# Substitutions in a minibinder against SWR1-complex protein 7

On SWR1-complex protein 7 from Kluyveromyces lactis, the starting binder covers a helical surface near the C-terminus, where leucine, isoleucine, methionine and tyrosine side chains form a strip among charged residues. The binder has 65 residues and meets this strip with helices 1, 2 and 4. Every structure and binding verdict here comes from computation, with no experiment behind it.

Target sequence: MSTQNDSIALLLLQITLYHQQELAHADSSLSLDELLVEPIVDNTVVEKFTSHSMVQIYAPELAPLNIRSIKGLISDLFTNTNIQEPKNLITLANHYYSERLNYLQEEKIPELIQQMKDEYRKLAE

Starting binder: MSEIKEFLRRILEELDDDEKILEILIEFAKKHPEYLSPESKAKDNPIEAAVDVAKKFIKILKEES

Co-folded model of the target and the binder:
């Protein structure tokens, strides 16, 4: 599972989640519990996601996506993400955050430690 | 720089266990929050903090070569 895909999925989920919290806070007729399962995806979500530096740098093909396409990405995350907990924005975001941490610990940290050893060895010579 | 170089020499030459090195990086990050990005500070996650510290050490080591 690619670390870029997990980080981009997490970003989209976090942007979407914060927006639902804002909507529910501003409008007492909206239930956050319902929004967590069926989020309202509007231009605020789309603009924050597509303009984000992570998207611009690591997934530039997503930057021109419109609201329909972003809704599709969120729907795909709900459909395709396999977790044992009931699916909502929080449990999905937690899943991708855990996948990112596992990647950092299992792959990135050993790589960085080896780089430190290599660079230190050059100075010690 | 010599203080960081000596710290690295001690942990890298005497430890052959990357998991223990990770723990030392985490402990260093707790004592030296100036090495962390604002995002890593906000998340308060030891693994991300260790990544930030390691990247800073690599940059420092490359600047000395």
């Amino acid at each position: 599972m690619s670390t870029q895909n997990d980080s981009i999925a997490l970003l989209l989920l976090q942007i979407t989640l914060y927006h639902q919290q804002e909507l529910a806070h501003a409008d007492s007729s909206l239930s956050l519990d319902e929004l967590l399962v069926e989020p309202i995806v509007d231009n605020t979500v789309v603009e924050k996601f597509t303009s984000h530096s992570m998207v611009q740098i690591y997934a530039p093909e997503l930057a021109p996506l419109n609201i329909r396409s972003i809704k599709g990405l969120i729907s795909d995350l709900f459909t395709n993400t396999n977790i044992q907990e009931p699916k909502n924005l929080i449990t999905l975001a937690n899943h991708y955050y855990s996948e990112r941490l596992n990647y950092l610990q299992e792959e990135k940290i050993p790589e960085l430690i080896q780089q430190m050893k290599d660079e230190y060895r050059k100075l010690a010579e | 720089m010599s203080e960081i170089k000596e710290f690295l020499r001690r942990i890298l030459e005497e430890l052959d266990d990357d998991e223990k090195i990770l723990e030392i990086l985490i402990e260093f990050a707790k004592k030296h929050p100036e090495y962390l990005s604002p995002e890593s500070k906000a998340k308060d996650n030891p693994i991300e903090a260790a990544v930030d510290v390691a990247k800073k050490f690599i940059k420092i080591l490359k600047e000395e070569s």

Each trial modifies the template, meaning the best design so far, and is compared with it.

## Trial 1: E13M

With E13M in helix 1, the binder is predicted to bind far more weakly. The glutamate lies against target Y120 and hydrogen-bonds to it, whereas the methionine variant has no reliable placement. Losing that bond may contribute, but the cause is uncertain. The template keeps E13.

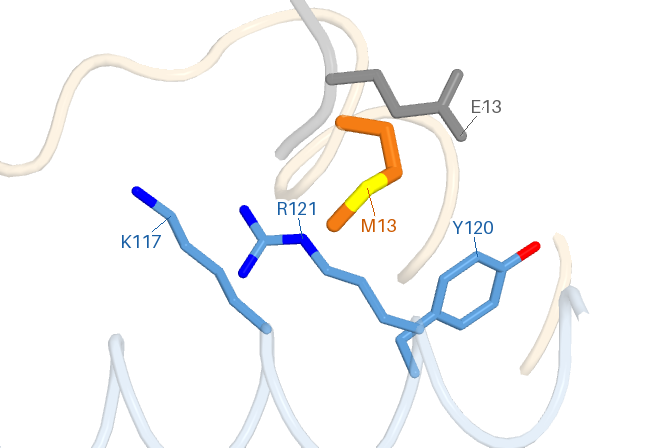
E13M near target K117, Y120 and R121, with the old side chain gray, the new one orange and target residues blue. Dashes in these pictures mark polar contacts in a single prediction; only those that persist from model to model count as bonds in the text.

## Trial 2: A50I and I58L

The helix 4 pair A50I and I58L probably underperforms in silico and is dropped. Binder I50 rests on target I109, which alanine only grazes. At binder position 58, leucine keeps target Q115 and M116 but trades L112 for E119. Helix 2 contacts also shift, with binder L25 leaving target M116, so the new shapes may disturb the wider fit.

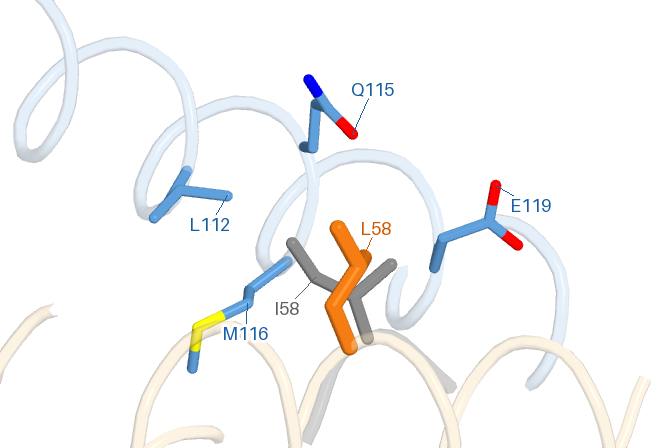
I58L with target L112, Q115, M116 and E119.

## Trial 3: V51M and F57Y

The modelled interface deteriorates sharply with V51M and F57Y, both in helix 4. In the template, V51 nestles among target L104, I109 and L112, and binder F57 covers target M116. The variant cannot be placed with confidence. A longer chain or an added hydroxyl may suit these nonpolar sites poorly, and neither is kept.

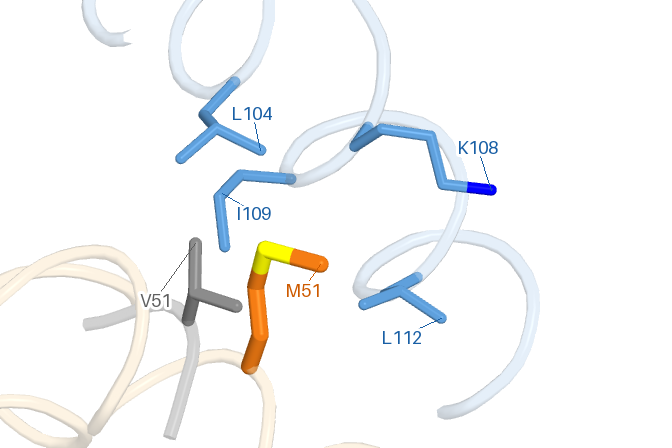
V51M with target L104, K108, I109 and L112.

## Trial 4: K62E

K62E, late in helix 4, leaves predicted binding about the same. Glutamate touches target E119 as lysine does, now bringing negative charges together, while binder S65 gains contact with target L123. Charge seems to matter little here. The template stands.

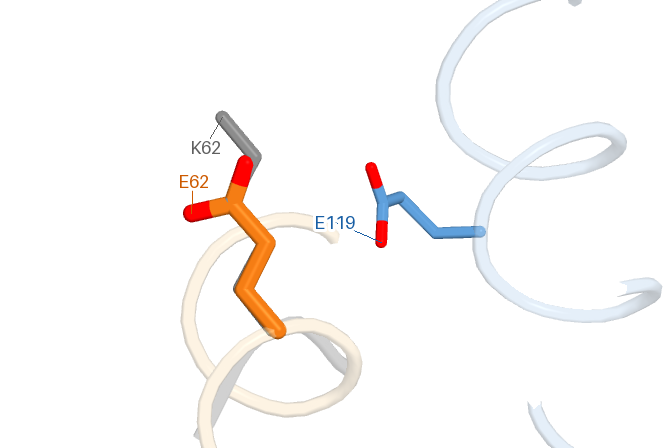
K62E beside target E119.

## Trial 5: F57Y and I58M

Combining F57Y and I58M in helix 4 underperforms in silico by a wide margin, and both are discarded. The original residues share target M116, with binder I58 also reaching target L112 and Q115. No dependable pose emerges for the variant. F57Y recurs from trial 3, which makes it a suspect, although neither trial isolates it.

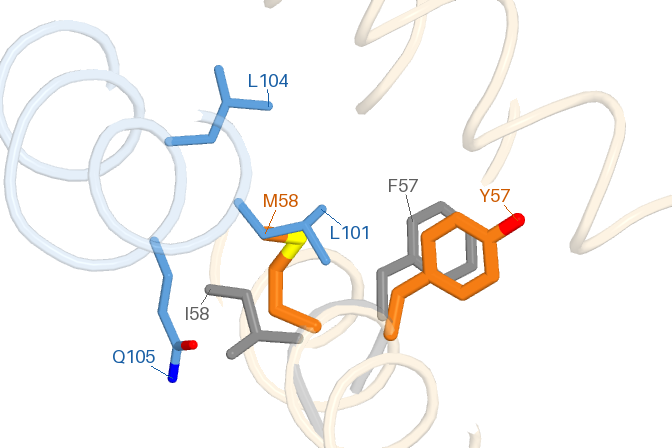
I58M and F57Y with target L101, L104 and Q105, the old binder overlaid on the new pose.

## Trial 6: K43F and I47L

With K43F in helix 3 and I47L in helix 4, the binder is predicted to bind more tightly. Binder K43 sits near the similarly positive target R100, whereas phenylalanine settles onto a different patch, target S7, L10, L11, Q14 and M54. Binder L47 retains target L104 and Q105 and adds L101 and I109. Nearby, binder E39 now touches target M54 and hydrogen-bonds to target Y58.

Covering more nonpolar surface and relieving repulsion could both help, though the credit cannot be divided. Both substitutions enter the template.

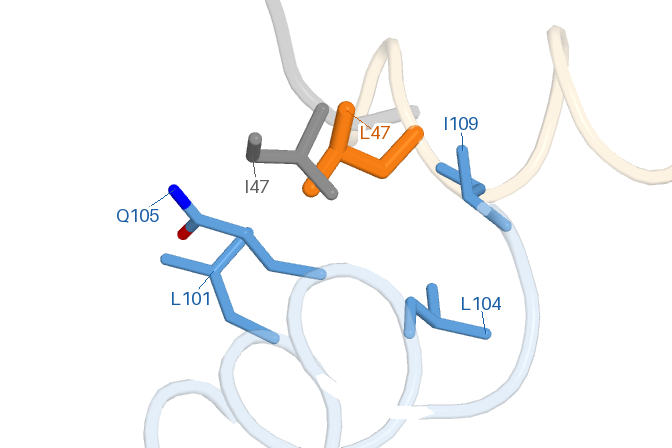
I47L with target L101, L104, Q105 and I109.

## Trial 7: E23K and D44G

E23K in helix 2 and D44G in a loop make no appreciable difference in silico. Binder position 23 has no lasting target contact in either form, and glycine gives up only a glancing touch on target Y97. Helix 1 picks up contacts with target M116 and Y120 without net benefit. Neither substitution is adopted.

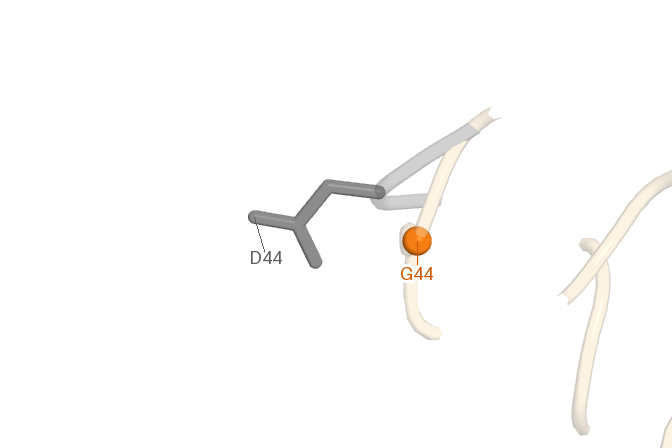
D44G, with no target residue near enough to draw.

## Trial 8: A42N and N45M

A42N in helix 3 and N45M in the following loop cause the modelled interface to deteriorate severely. Binder A42 only skims target Q14, H52 and M54, while binder N45 leans on target Y97. The variant's placement is too uncertain to show which change is responsible, and the template is unchanged.

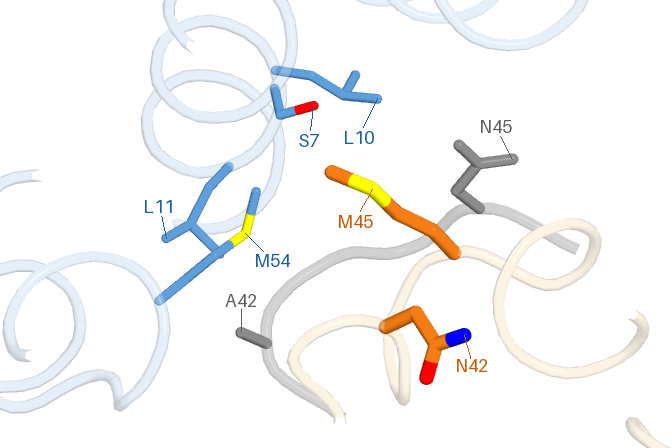
N45M and A42N with target S7, L10, L11 and M54, the old binder overlaid on the new pose.

## Trial 9: P38S

The helix 3 substitution P38S performs on a par with the template in silico. Proline's contacts with target M54 and Y58 give way to a serine hydrogen bond to target S53. One interaction plausibly offsets the other, and the binder keeps P38.

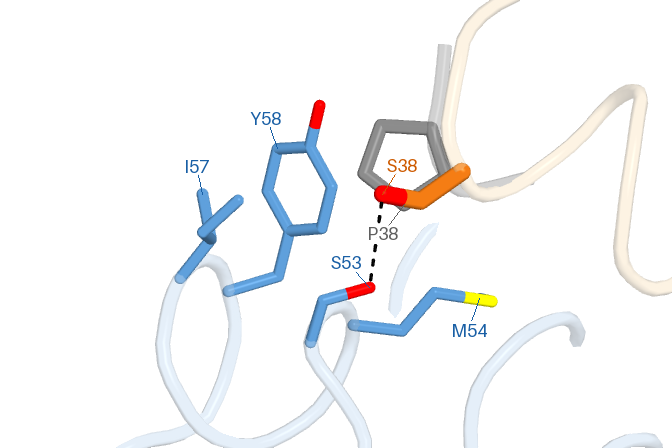
P38S with target S53, M54, I57 and Y58.

## Trial 10: L12R and V53A

A binder carrying L12R in helix 1 and V53A in helix 4 outperforms the template in silico and replaces it. Arginine, with its long aliphatic stem, lies against target Y120 as leucine does. Binder position 53 makes no persistent target contact before or after. Binder L8 gains a backbone hydrogen bond with target Y120, while helix 4 sheds contacts with target L101, M116 and L123. These changes do not clearly explain the gain.

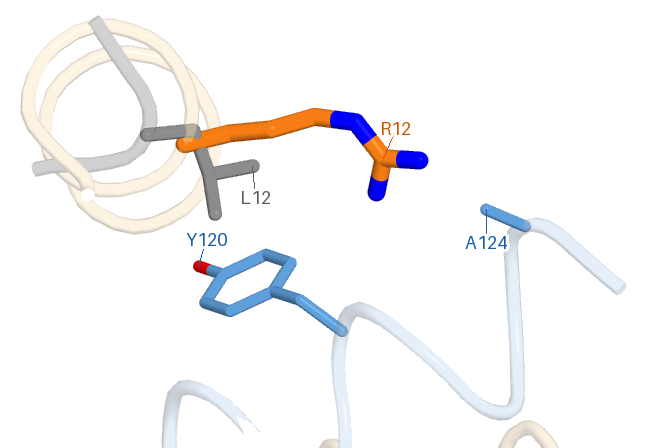
L12R with target Y120 and A124.

## Trial 11: A42W and F43Y

Predicted binding holds level with A42W and F43Y in helix 3. Where alanine makes only fleeting contact, tryptophan spreads over target L11, I15, Y18 and H52 and hydrogen-bonds to Q14. Tyrosine keeps phenylalanine's contacts with target L10, Q14 and M54 and hydrogen-bonds to the backbone of target S7 and L11. The cost of stripping water from polar groups may cancel these additions. The pair is not carried forward.

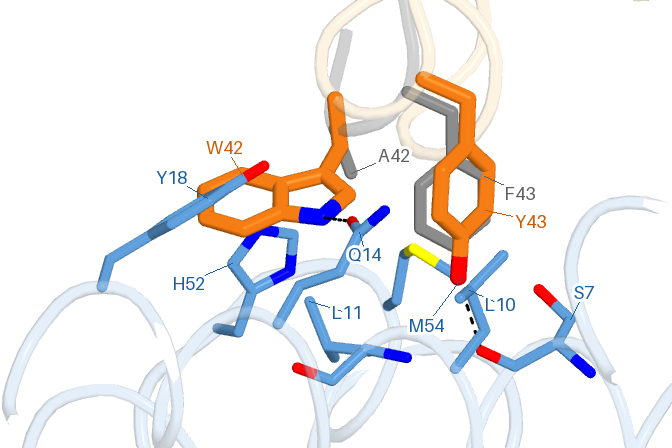
F43Y and A42W with target S7, L10, L11, Q14, Y18, H52 and M54.

## Trial 12: E64L

E64L, at the end of helix 4, improves the modelled interface slightly. Glutamate hardly reaches target L123 in the template, whereas leucine sits against it. Matching two nonpolar side chains is the likely benefit, and L64 joins the template.

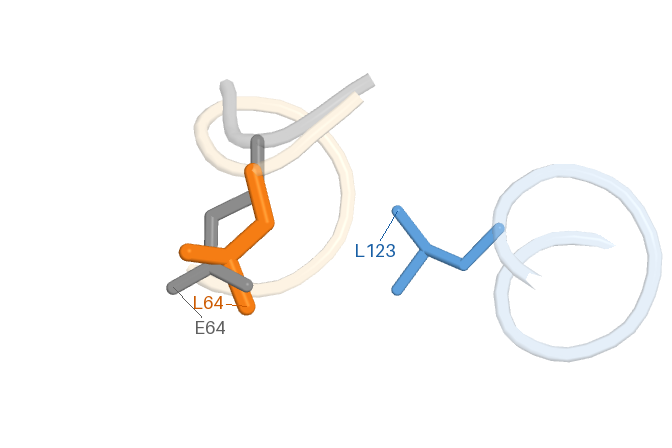
E64L beside target L123.

## Trial 13: K62R

With K62R in helix 4, predicted binding is essentially unchanged. Arginine keeps the contact with target E119, adds a salt bridge to it and hydrogen-bonds to target Q115, while binder F43 loses target L11. Lysine, glutamate and arginine fare alike here, suggesting that this charge pair contributes little. The template retains K62.

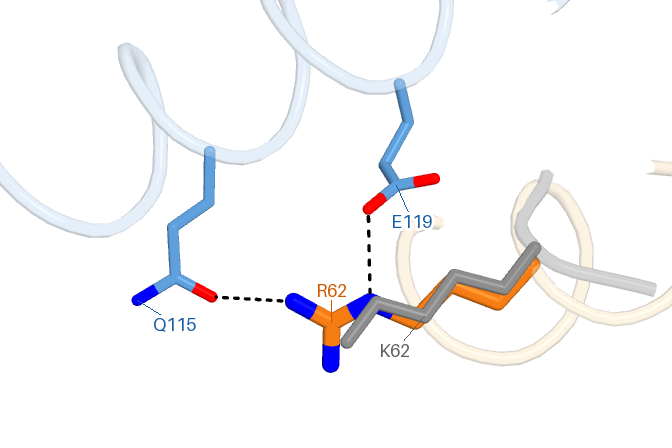
K62R with target Q115 and E119.

## Trial 14: K55F and I58Y

Given K55F and I58Y in helix 4, the binder is predicted to bind much more weakly. Binder K55 rests on target L112 despite the nearby positive charge of target K108, but phenylalanine merely brushes that leucine. Binder Y58 keeps target Q115 and reaches E119 while abandoning L112 and M116. Binder F57 also loses target M116. The rings may be too bulky for close seating on the strip, and both are rejected.

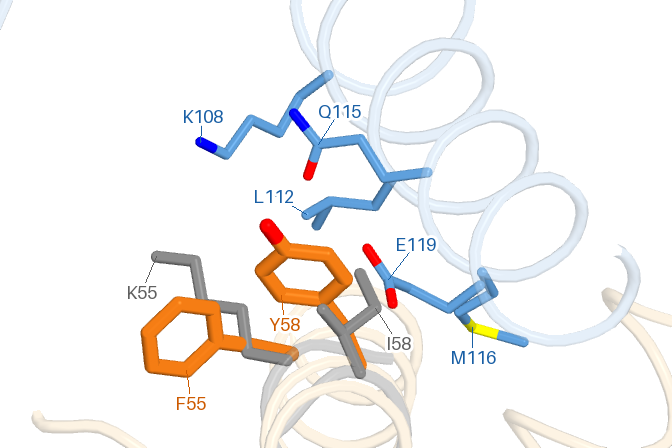
I58Y and K55F with target K108, L112, Q115, M116 and E119.

## The design with L12R, K43F, I47L, V53A and E64L

The best design overall is the template from trial 12. It is predicted to bind far more tightly than the starting binder, and its interface is modelled with confidence.

Final binder: MSEIKEFLRRIREELDDDEKILEILIEFAKKHPEYLSPESKAFDNPLEAAVDAAKKFIKILKELS

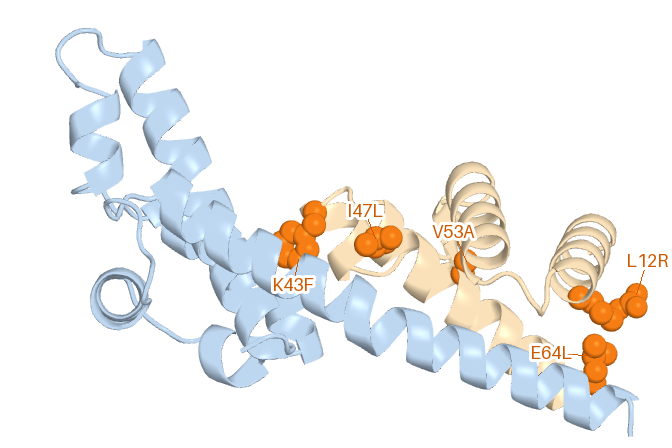
The final complex, with the target pale blue, the binder pale orange and side chains that differ from the start as orange spheres.

## What this target wants from a binder

The predictions favor nonpolar coverage of target L104, I109, L112, I113 and M116. Binder L47, V51, A54, F57 and I58 supply it from helix 4, supported by I21, L22 and L25 from helix 2. Binder D18 and E48 form salt bridges with target K117 and R100, although no substitution tests them.

They also favor an aromatic residue at binder position 43, facing the patch around target L10 and M54, together with leucine at binder position 47. Arginine at binder position 12, against target Y120, is favored in combination with alanine at binder position 53. Leucine at binder position 64 adds a small benefit at target L123.

Extra hydrogen bonds from binder positions 38, 42, 43 and 62 bring no clear predicted gain. The predictions argue against E13M, against A42N with N45M, and against the tested pairs that lengthen or enlarge binder V51, K55, F57 or I58, although the individual culprits in those pairs remain unresolved.